The target is 7,8-dihydroneopterin aldolase from unclassified Betaproteobacteria.

Target sequence: MDTIFIRQLRLLAWIGLYRHEKVTPQTIEIDLEIALAGDAVFKTGKVGDTIDYGVVVEHISALLTKERFGLVENLAERIANLILEDFKSPRVKVSVAKLGALREAQRVGVTVERTRE

Starting minibinder sequence: DDIFDVLRKYLPEEVVEELEENYGNGHLIESENAMFVIQAFPDVDENGEDIFNVMFYFLKDGKQYQQSVDAKKEPERLKEVYEKFLELFRASQ

In silico complex, binder last:
Amino acid sequence: MDTIFIRQLRLLAWIGLYRHEKVTPQTIEIDLEIALAGDAVFKTGKVGDTIDYGVVVEHISALLTKERFGLVENLAERIANLILEDFKSPRVKVSVAKLGALREAQRVGVTVERTRE
Amino acid sequence: DDIFDVLRKYLPEEVVEELEENYGNGHLIESENAMFVIQAFPDVDENGEDIFNVMFYFLKDGKQYQQSVDAKKEPERLKEVYEKFLELFRASQ
């Protein structure tokens, strides 16, 4: 299955259950693998036959400034559903990690994979 | 070299104190119109070498603008980028 990918996308998000996390946003790192519905773009080279990753980032950025999340699991699920619905992708793999949340670990997060029904 | 002592050479003391005390949470300045956020954390570069990343964010009108500085490799850029983002924030008032 052919995918486009975005790796190490870093954005601010309000994420977490502690009071300070509700006030101050944190850098998160997002990794995406987004399945294409078909392979036409490989012959045509037309932007309309693929998924525009610049627009994907715009949609995610807008989401993160409007919505607040308790758990990384909630955010990962929301991003996956956004991709499937807004970009008509049949399948997406989403990793969301907090950076700097633990002194002992560079990343803590979740990976989800979702398919369009 | 203590990385926060390096940061103190280029950033205001009160900013560095928050970055040191609020590891992972950063420094925040906000108004009704805009937000300026600084966050710092250990990181790795594209070659797998350890760096110390200082992220600068300016948020306005539902958009995030960001720039990062590797405080180990290019610490002198910290002051320039800090002042740039502070001016963006001040101009948005």

Every structure and binding outcome we discuss is a computed prediction, not a laboratory measurement.

## Design 1: Rings on the sheet

We begin with L28H/Y57F/L59F, and predicted binding is weaker. In the binder's third strand, Y57 lies against target L11 and L12 and hydrogen-bonds to T27. Phenylalanine keeps the leucine contacts but has no hydroxyl for that bond. Binder F59 trades target L12 for T65, and H28 only grazes target T24, where leucine sat snugly. Any of these could contribute, and the starting design remains the running best.

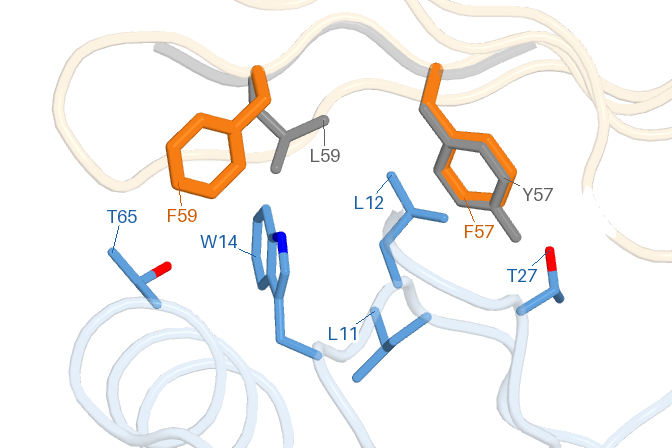
Y57F/L59F near target L11, L12, W14, T27 and T65, with old side chains gray, new ones orange and target residues blue. The close-ups each come from a single predicted structure, whose polar contacts are dashed; only those that persist from model to model count as bonds in the text.

## Design 2: The middle strands

Q39H/D43W/Y57M gives a predicted loss. Binder H39 preserves glutamine's hydrogen bonding to target T27, but M57 cannot replace tyrosine's. Binder W43 spreads across target R10, L99, Q106 and R107, at the price of aspartate's salt bridge to R10. Added bulk may be poor compensation for those polar links.

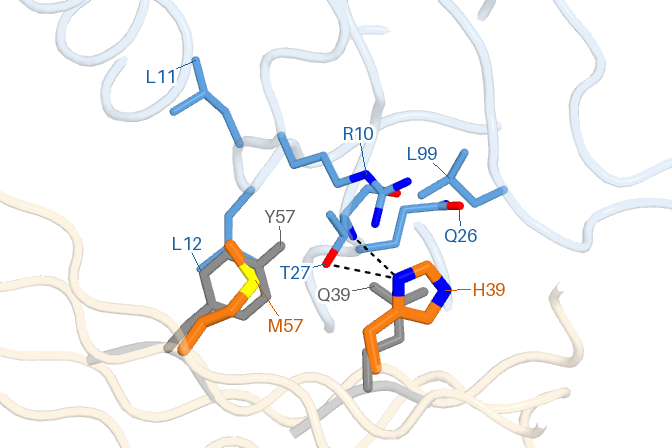
Q39H/Y57M beside target L11, L12, Q26 and T27.

## Design 3: A shorter side chain

With L59V alone, predicted binding is improved. The binder's leucine, in the third strand, rested on target L12 and W14, whereas valine just brushes L12 and T65. Binder M35 also loses touch with target P25. We can credit the swap, although these contacts don't explain the gain. V59 goes into the running best.

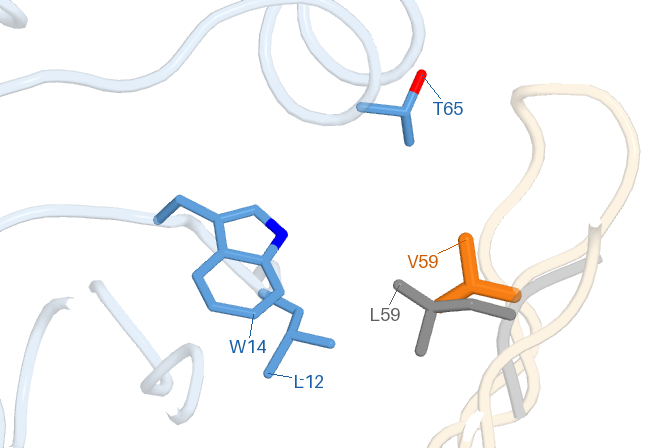
L59V with target L12, W14 and T65.

## Design 4: Around a hairpin

Next comes Y57F/G62N/Q64L, and predicted binding is far weaker. The binder can't be placed reliably, so we can only ask what was removed. Its Q64, in the fourth strand, lay against target L11 and L12 and hydrogen-bonded to the L12 backbone. Leucine's side chain cannot make that bond, and binder position 57 loses its hydroxyl too.

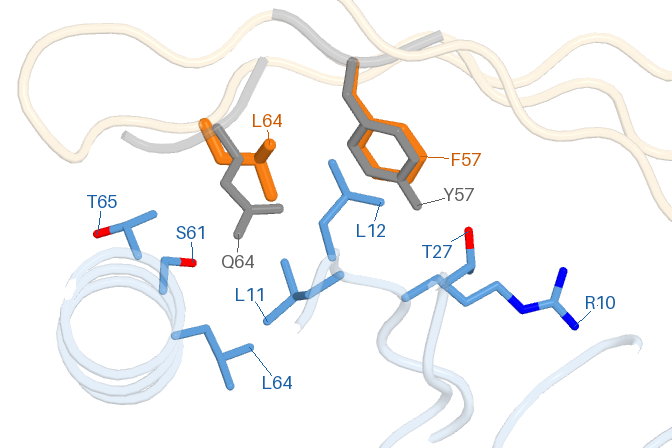
Y57F/Q64L near target L11, L12, T27 and T65.

## Design 5: Aspartates and a leucine

G24D/E49D/Y57L brings a large predicted loss, with no dependable bound structure. Of the binder residues replaced, only Y57 had substantial target contacts, which makes it the natural suspect. But replacing the flexible G24 could also strain the binder's loop.

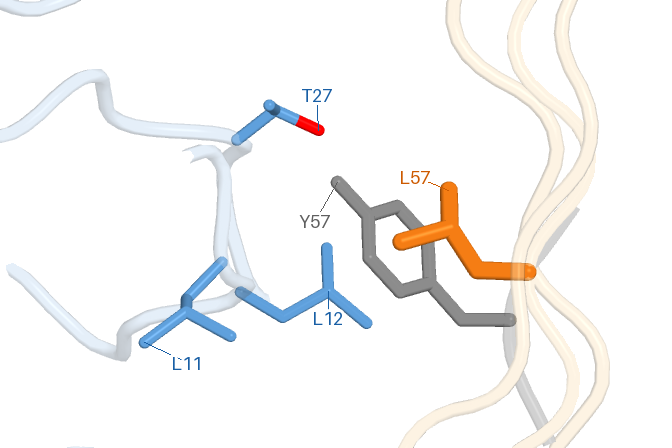
Y57L beside target L11, L12 and T27.

## Design 6: Across three strands

For Q39H/V44L/Y57L/Q64W, predicted binding is sharply reduced. How this binder would sit is uncertain. As in design 4, it gives up both Y57 and Q64, which combined hydrogen bonding with a close fit against target L11 and L12.

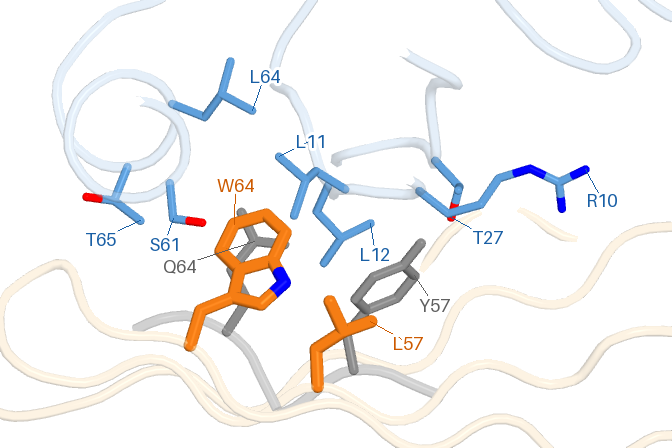
Q64W/Y57L among target L11, L12, T27 and T65.

## Design 7: A helix and its loop

Now take E18F/N25M/G26A: predicted binding is stronger. In the binder's loop, N25 had only a glancing contact with target H20, and the longer, nonpolar methionine settles against that histidine. Binder A26 skims target T24 and P25, while F18, in the second helix, has no lasting target contact. Elsewhere, the backbone of binder G62 picks up a hydrogen bond to target T65. M25 is a plausible contributor, but the swaps arrive together, and we carry all three forward.

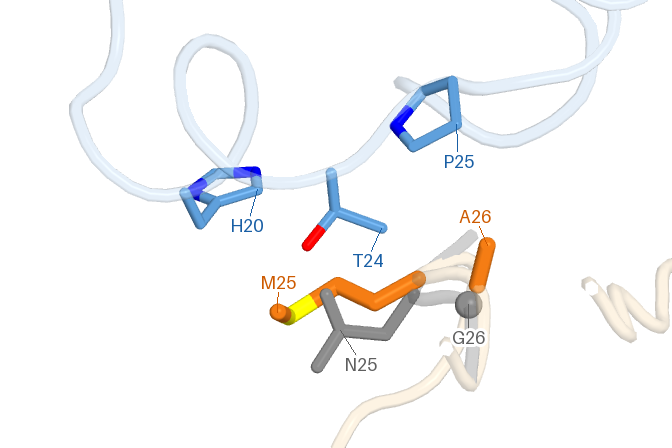
N25M/G26A facing target H20, T24 and P25.

## Design 8: Arginines and an isoleucine

Y23R/V37I/Y57R makes predicted binding much weaker. Binder R57 still hydrogen-bonds to target T27 and adds a bond to the R10 backbone, but it leaves L11. Binder R23 gives up target R103, and I37 gives up target P25. Notice that keeping the T27 bond isn't enough here, so the surrounding fit probably matters too.

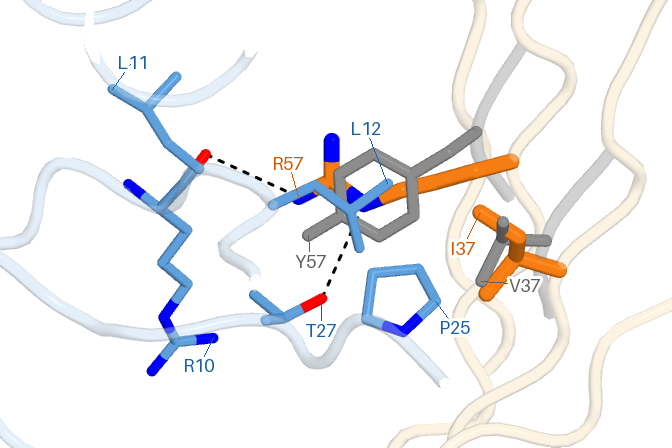
Y57R/V37I with target R10, L11, L12, P25 and T27.

## Design 9: Small polar side chains

From V44D/N53T/E87S we get a predicted gain. In the binder's second strand, V44 hardly reached target Q106. Aspartate there forms a salt bridge with target R107, and its neighbour D43 gains a backbone hydrogen bond with target Q106. Binder T53 stays marginal and S87 has no steady contact, so charge pairing is the likeliest explanation. All three swaps join the running best.

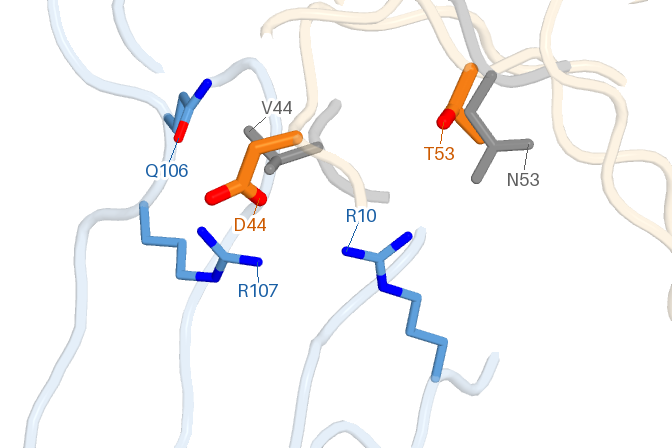
V44D/N53T near target R10, Q106 and R107.

## Design 10: The chain ends

D2K/F89W/S92A leaves predicted binding essentially unchanged. These binder positions hold no steady contact with the target before or after, which fits the result. We keep the running best as it is.

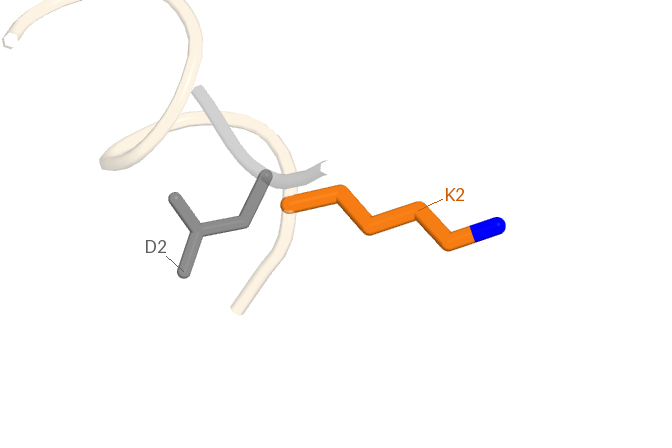
D2K, with no target residue near enough to draw.

## Design 11: Two strands and a loop

With D43Q/G62H/Q64S, the predicted loss is large. Binder D43 paired with target R10 and R107. Neutral glutamine loses those salt bridges, and the bridge from binder D44 goes as well. Binder S64 seems too short to reproduce glutamine's fit and its bond to the target's L12 backbone. Binder H62 reaches target T65 and K66, evidently without making up the difference.

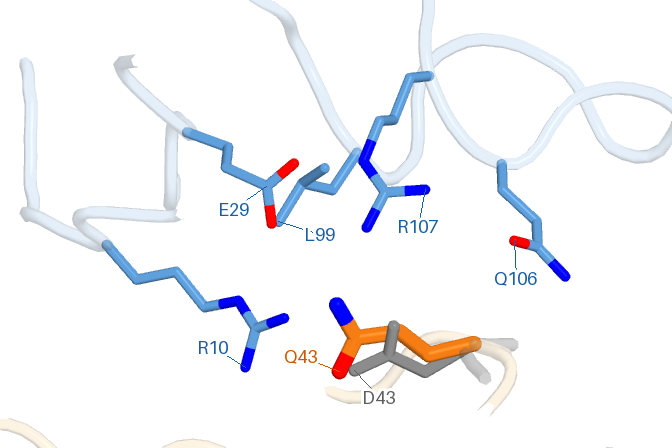
D43Q among target R10, E29, L99, Q106 and R107.

## Design 12: The second and fourth strands

Q39G/D43N/Q64R reduces predicted binding. Glycine removes the binder side chain that hydrogen-bonded to target T27. Binder N43 keeps a hydrogen bond to target R10 but has no charge for a salt bridge. Binder R64 bonds to target S61 in place of the L12 backbone. We can't separate these effects.

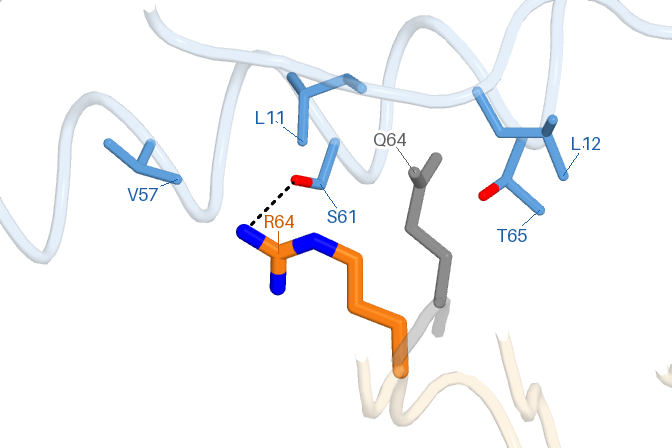
Q64R beside target L11, L12, S61 and T65.

## Design 13: An acid in the loop

Y23E on its own leaves predicted binding about level. The binder's tyrosine leaned on target R103, and glutamate finds no stable partner despite its complementary charge. That ring contact looks dispensable, or is offset as binder V37 meets target P25 and binder Q64 bonds to target T65. The running best retains Y23.

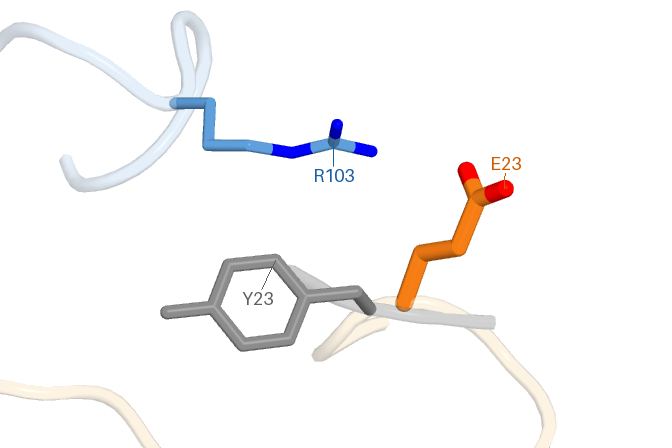
Y23E next to target R103.

## Design 14: Conservative swaps

With F4Y/L28M/Q67E/E83D, predicted binding is stronger. In the binder's first strand, L28 had come to touch the target only lightly, and flexible methionine now rests against target T24. The other swaps have no persistent target contact, so M28 is the visible candidate, though indirect effects are possible. This becomes the running best.

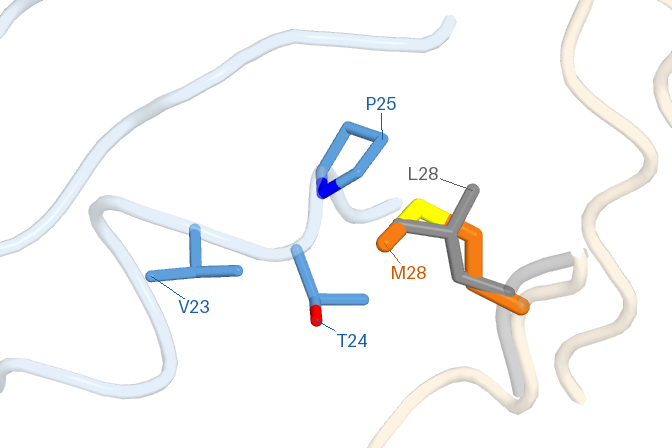
L28M alongside target V23, T24 and P25.

## Design 15: Glutamines in and out

D43Q/Q64L/Q66Y produces a steep predicted loss. Binder Q43 hydrogen-bonds to target R10 and E29, but aspartate's salt bridges are gone. Binder L64 and Y66 touch the target's leucines, yet lose the bonds that the glutamines made to the target backbone at L12 and R10. This stretch appears to need polar partners as well as nonpolar cover.

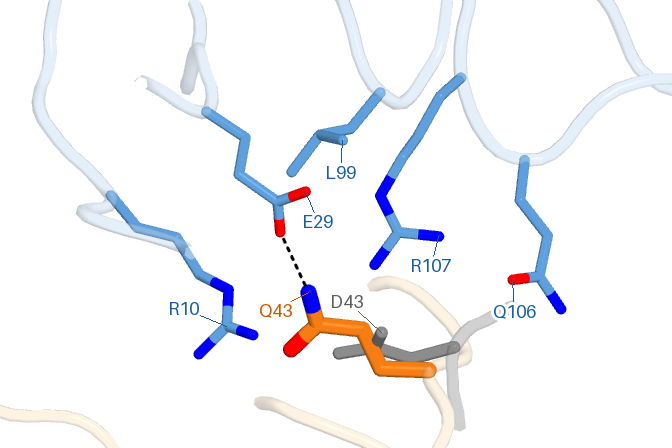
D43Q with target R10, E29 and R107.

## Design 16: Nonpolar side chains

After Y23P/M28V/Q39I, predicted binding is much the same. Binder I39 fits against target Q26 and T27 without glutamine's hydrogen bonds, suggesting that shape can stand in for them here. Binder P23 releases target R103 and V28 slips off target T24, with no clear net cost. None of these swaps is kept.

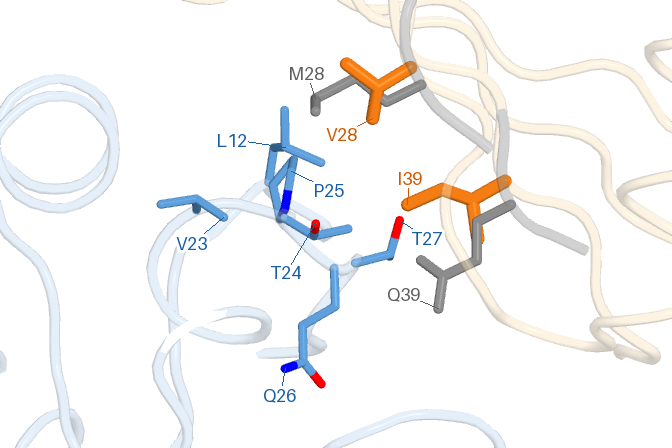
Q39I/M28V near target T24, P25, Q26 and T27.

## Design 17: Amides and a threonine

M25Q/M55Q/Y57T weakens predicted binding. Binder Q25 still lies against target H20. The short T57 keeps target L12 but loses L11 and the bond to T27, which binder Q55 now supplies. Relocating that bond may not replace everything the tyrosine ring does.

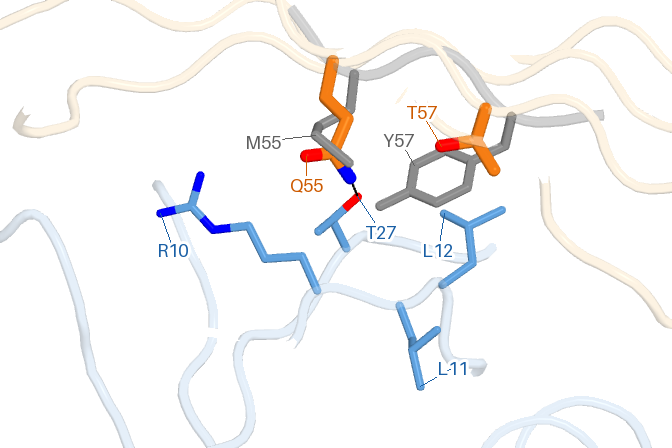
Y57T/M55Q facing target R10, L11, L12 and T27.

## Design 18: Hydroxyls and an arginine

For Q39S/D44T/Q64R, predicted binding is roughly unchanged. Binder S39 keeps a hydrogen bond to target T27, and T44 exchanges the salt bridge to target R107 for a hydrogen bond to Q106. Unlike in design 12, binder R64 bonds to the target's L12 backbone, and to T65 too. Each position still has a polar partner, which may explain the tolerance. The running best stands.

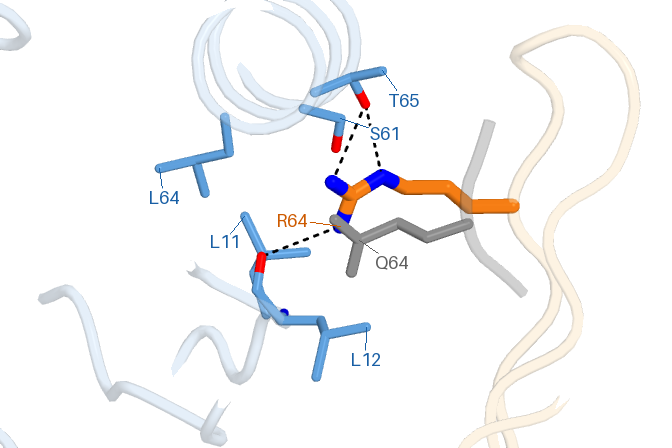
Q64R among target L11, L12, S61 and T65.

## Design 19: A less polar sheet

Q39L/T53A/Q64F greatly reduces predicted binding, and no trustworthy placement emerges. Binder T53 was peripheral, but the replaced glutamines hydrogen-bonded to target T27 and L12, which leucine and phenylalanine side chains cannot do. Since design 16 tolerated a nonpolar residue at binder position 39, suspicion falls more on Q64F.

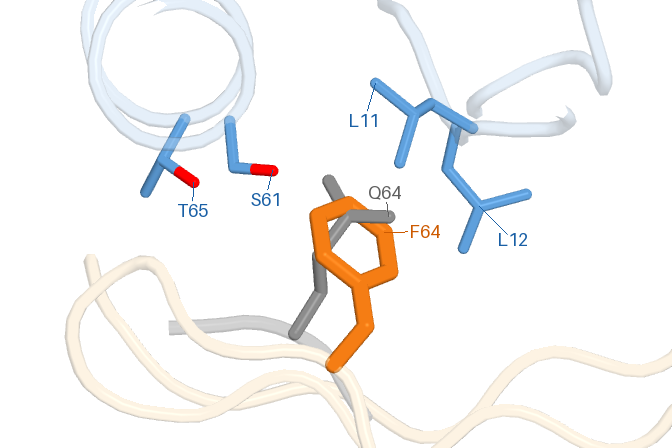
Q64F near target L11, L12, S61 and T65.

## What this target wants

Our best overall is design 14, with far stronger predicted binding than the start and a confidently modelled interface. It carries F4Y/E18F/N25M/G26A/L28M/V44D/N53T/L59V/Q67E/E83D/E87S.

Final sequence: DDIYDVLRKYLPEEVVEFLEENYGMAHMIESENAMFVIQAFPDDDENGEDIFTVMFYFVKDGKQYQESVDAKKEPERLKEVYDKFLSLFRASQ

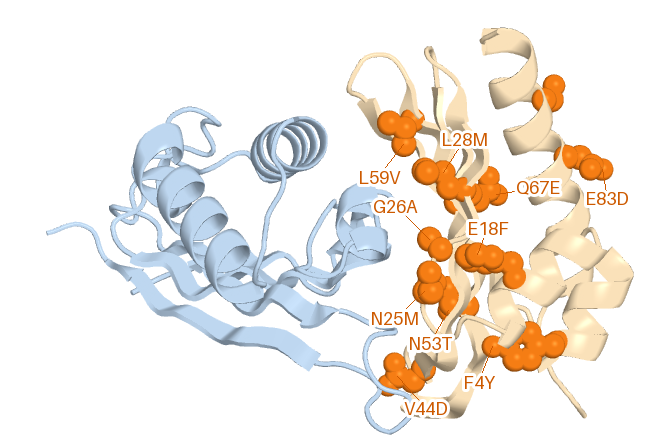
The whole final complex, with the target pale blue, the binder pale orange and side chains that differ from the start as orange spheres.

So what do the predictions favor? First, a binder sheet that covers target L11 and L12 while making hydrogen bonds around them. That means tyrosine at binder position 57, bonding to target T27, and glutamines at 64 and 66, reaching the target backbone. Every design replacing Y57 shows a predicted loss, as does every design with a short or hydrophobic residue at 64, though these swaps always come with others.

Second, they favor negative charge opposite target R10 and R107. Every design lacking binder D43 fares worse, again alongside other swaps, while D44 appears more replaceable.

Around that core, the favored binder has nonpolar side chains: M25 on target H20, M28 on T24, M35 on W14, V37 on L12 and F41 on T27 and L99. Valine is preferred to leucine at binder position 59, the only gain traced to a single swap, and positions 23 and 39 allow some variety. What the predictions advise against is removing the binder's Y57, neutralizing its D43, or trading the hydrogen bond from its Q64 for hydrophobic bulk.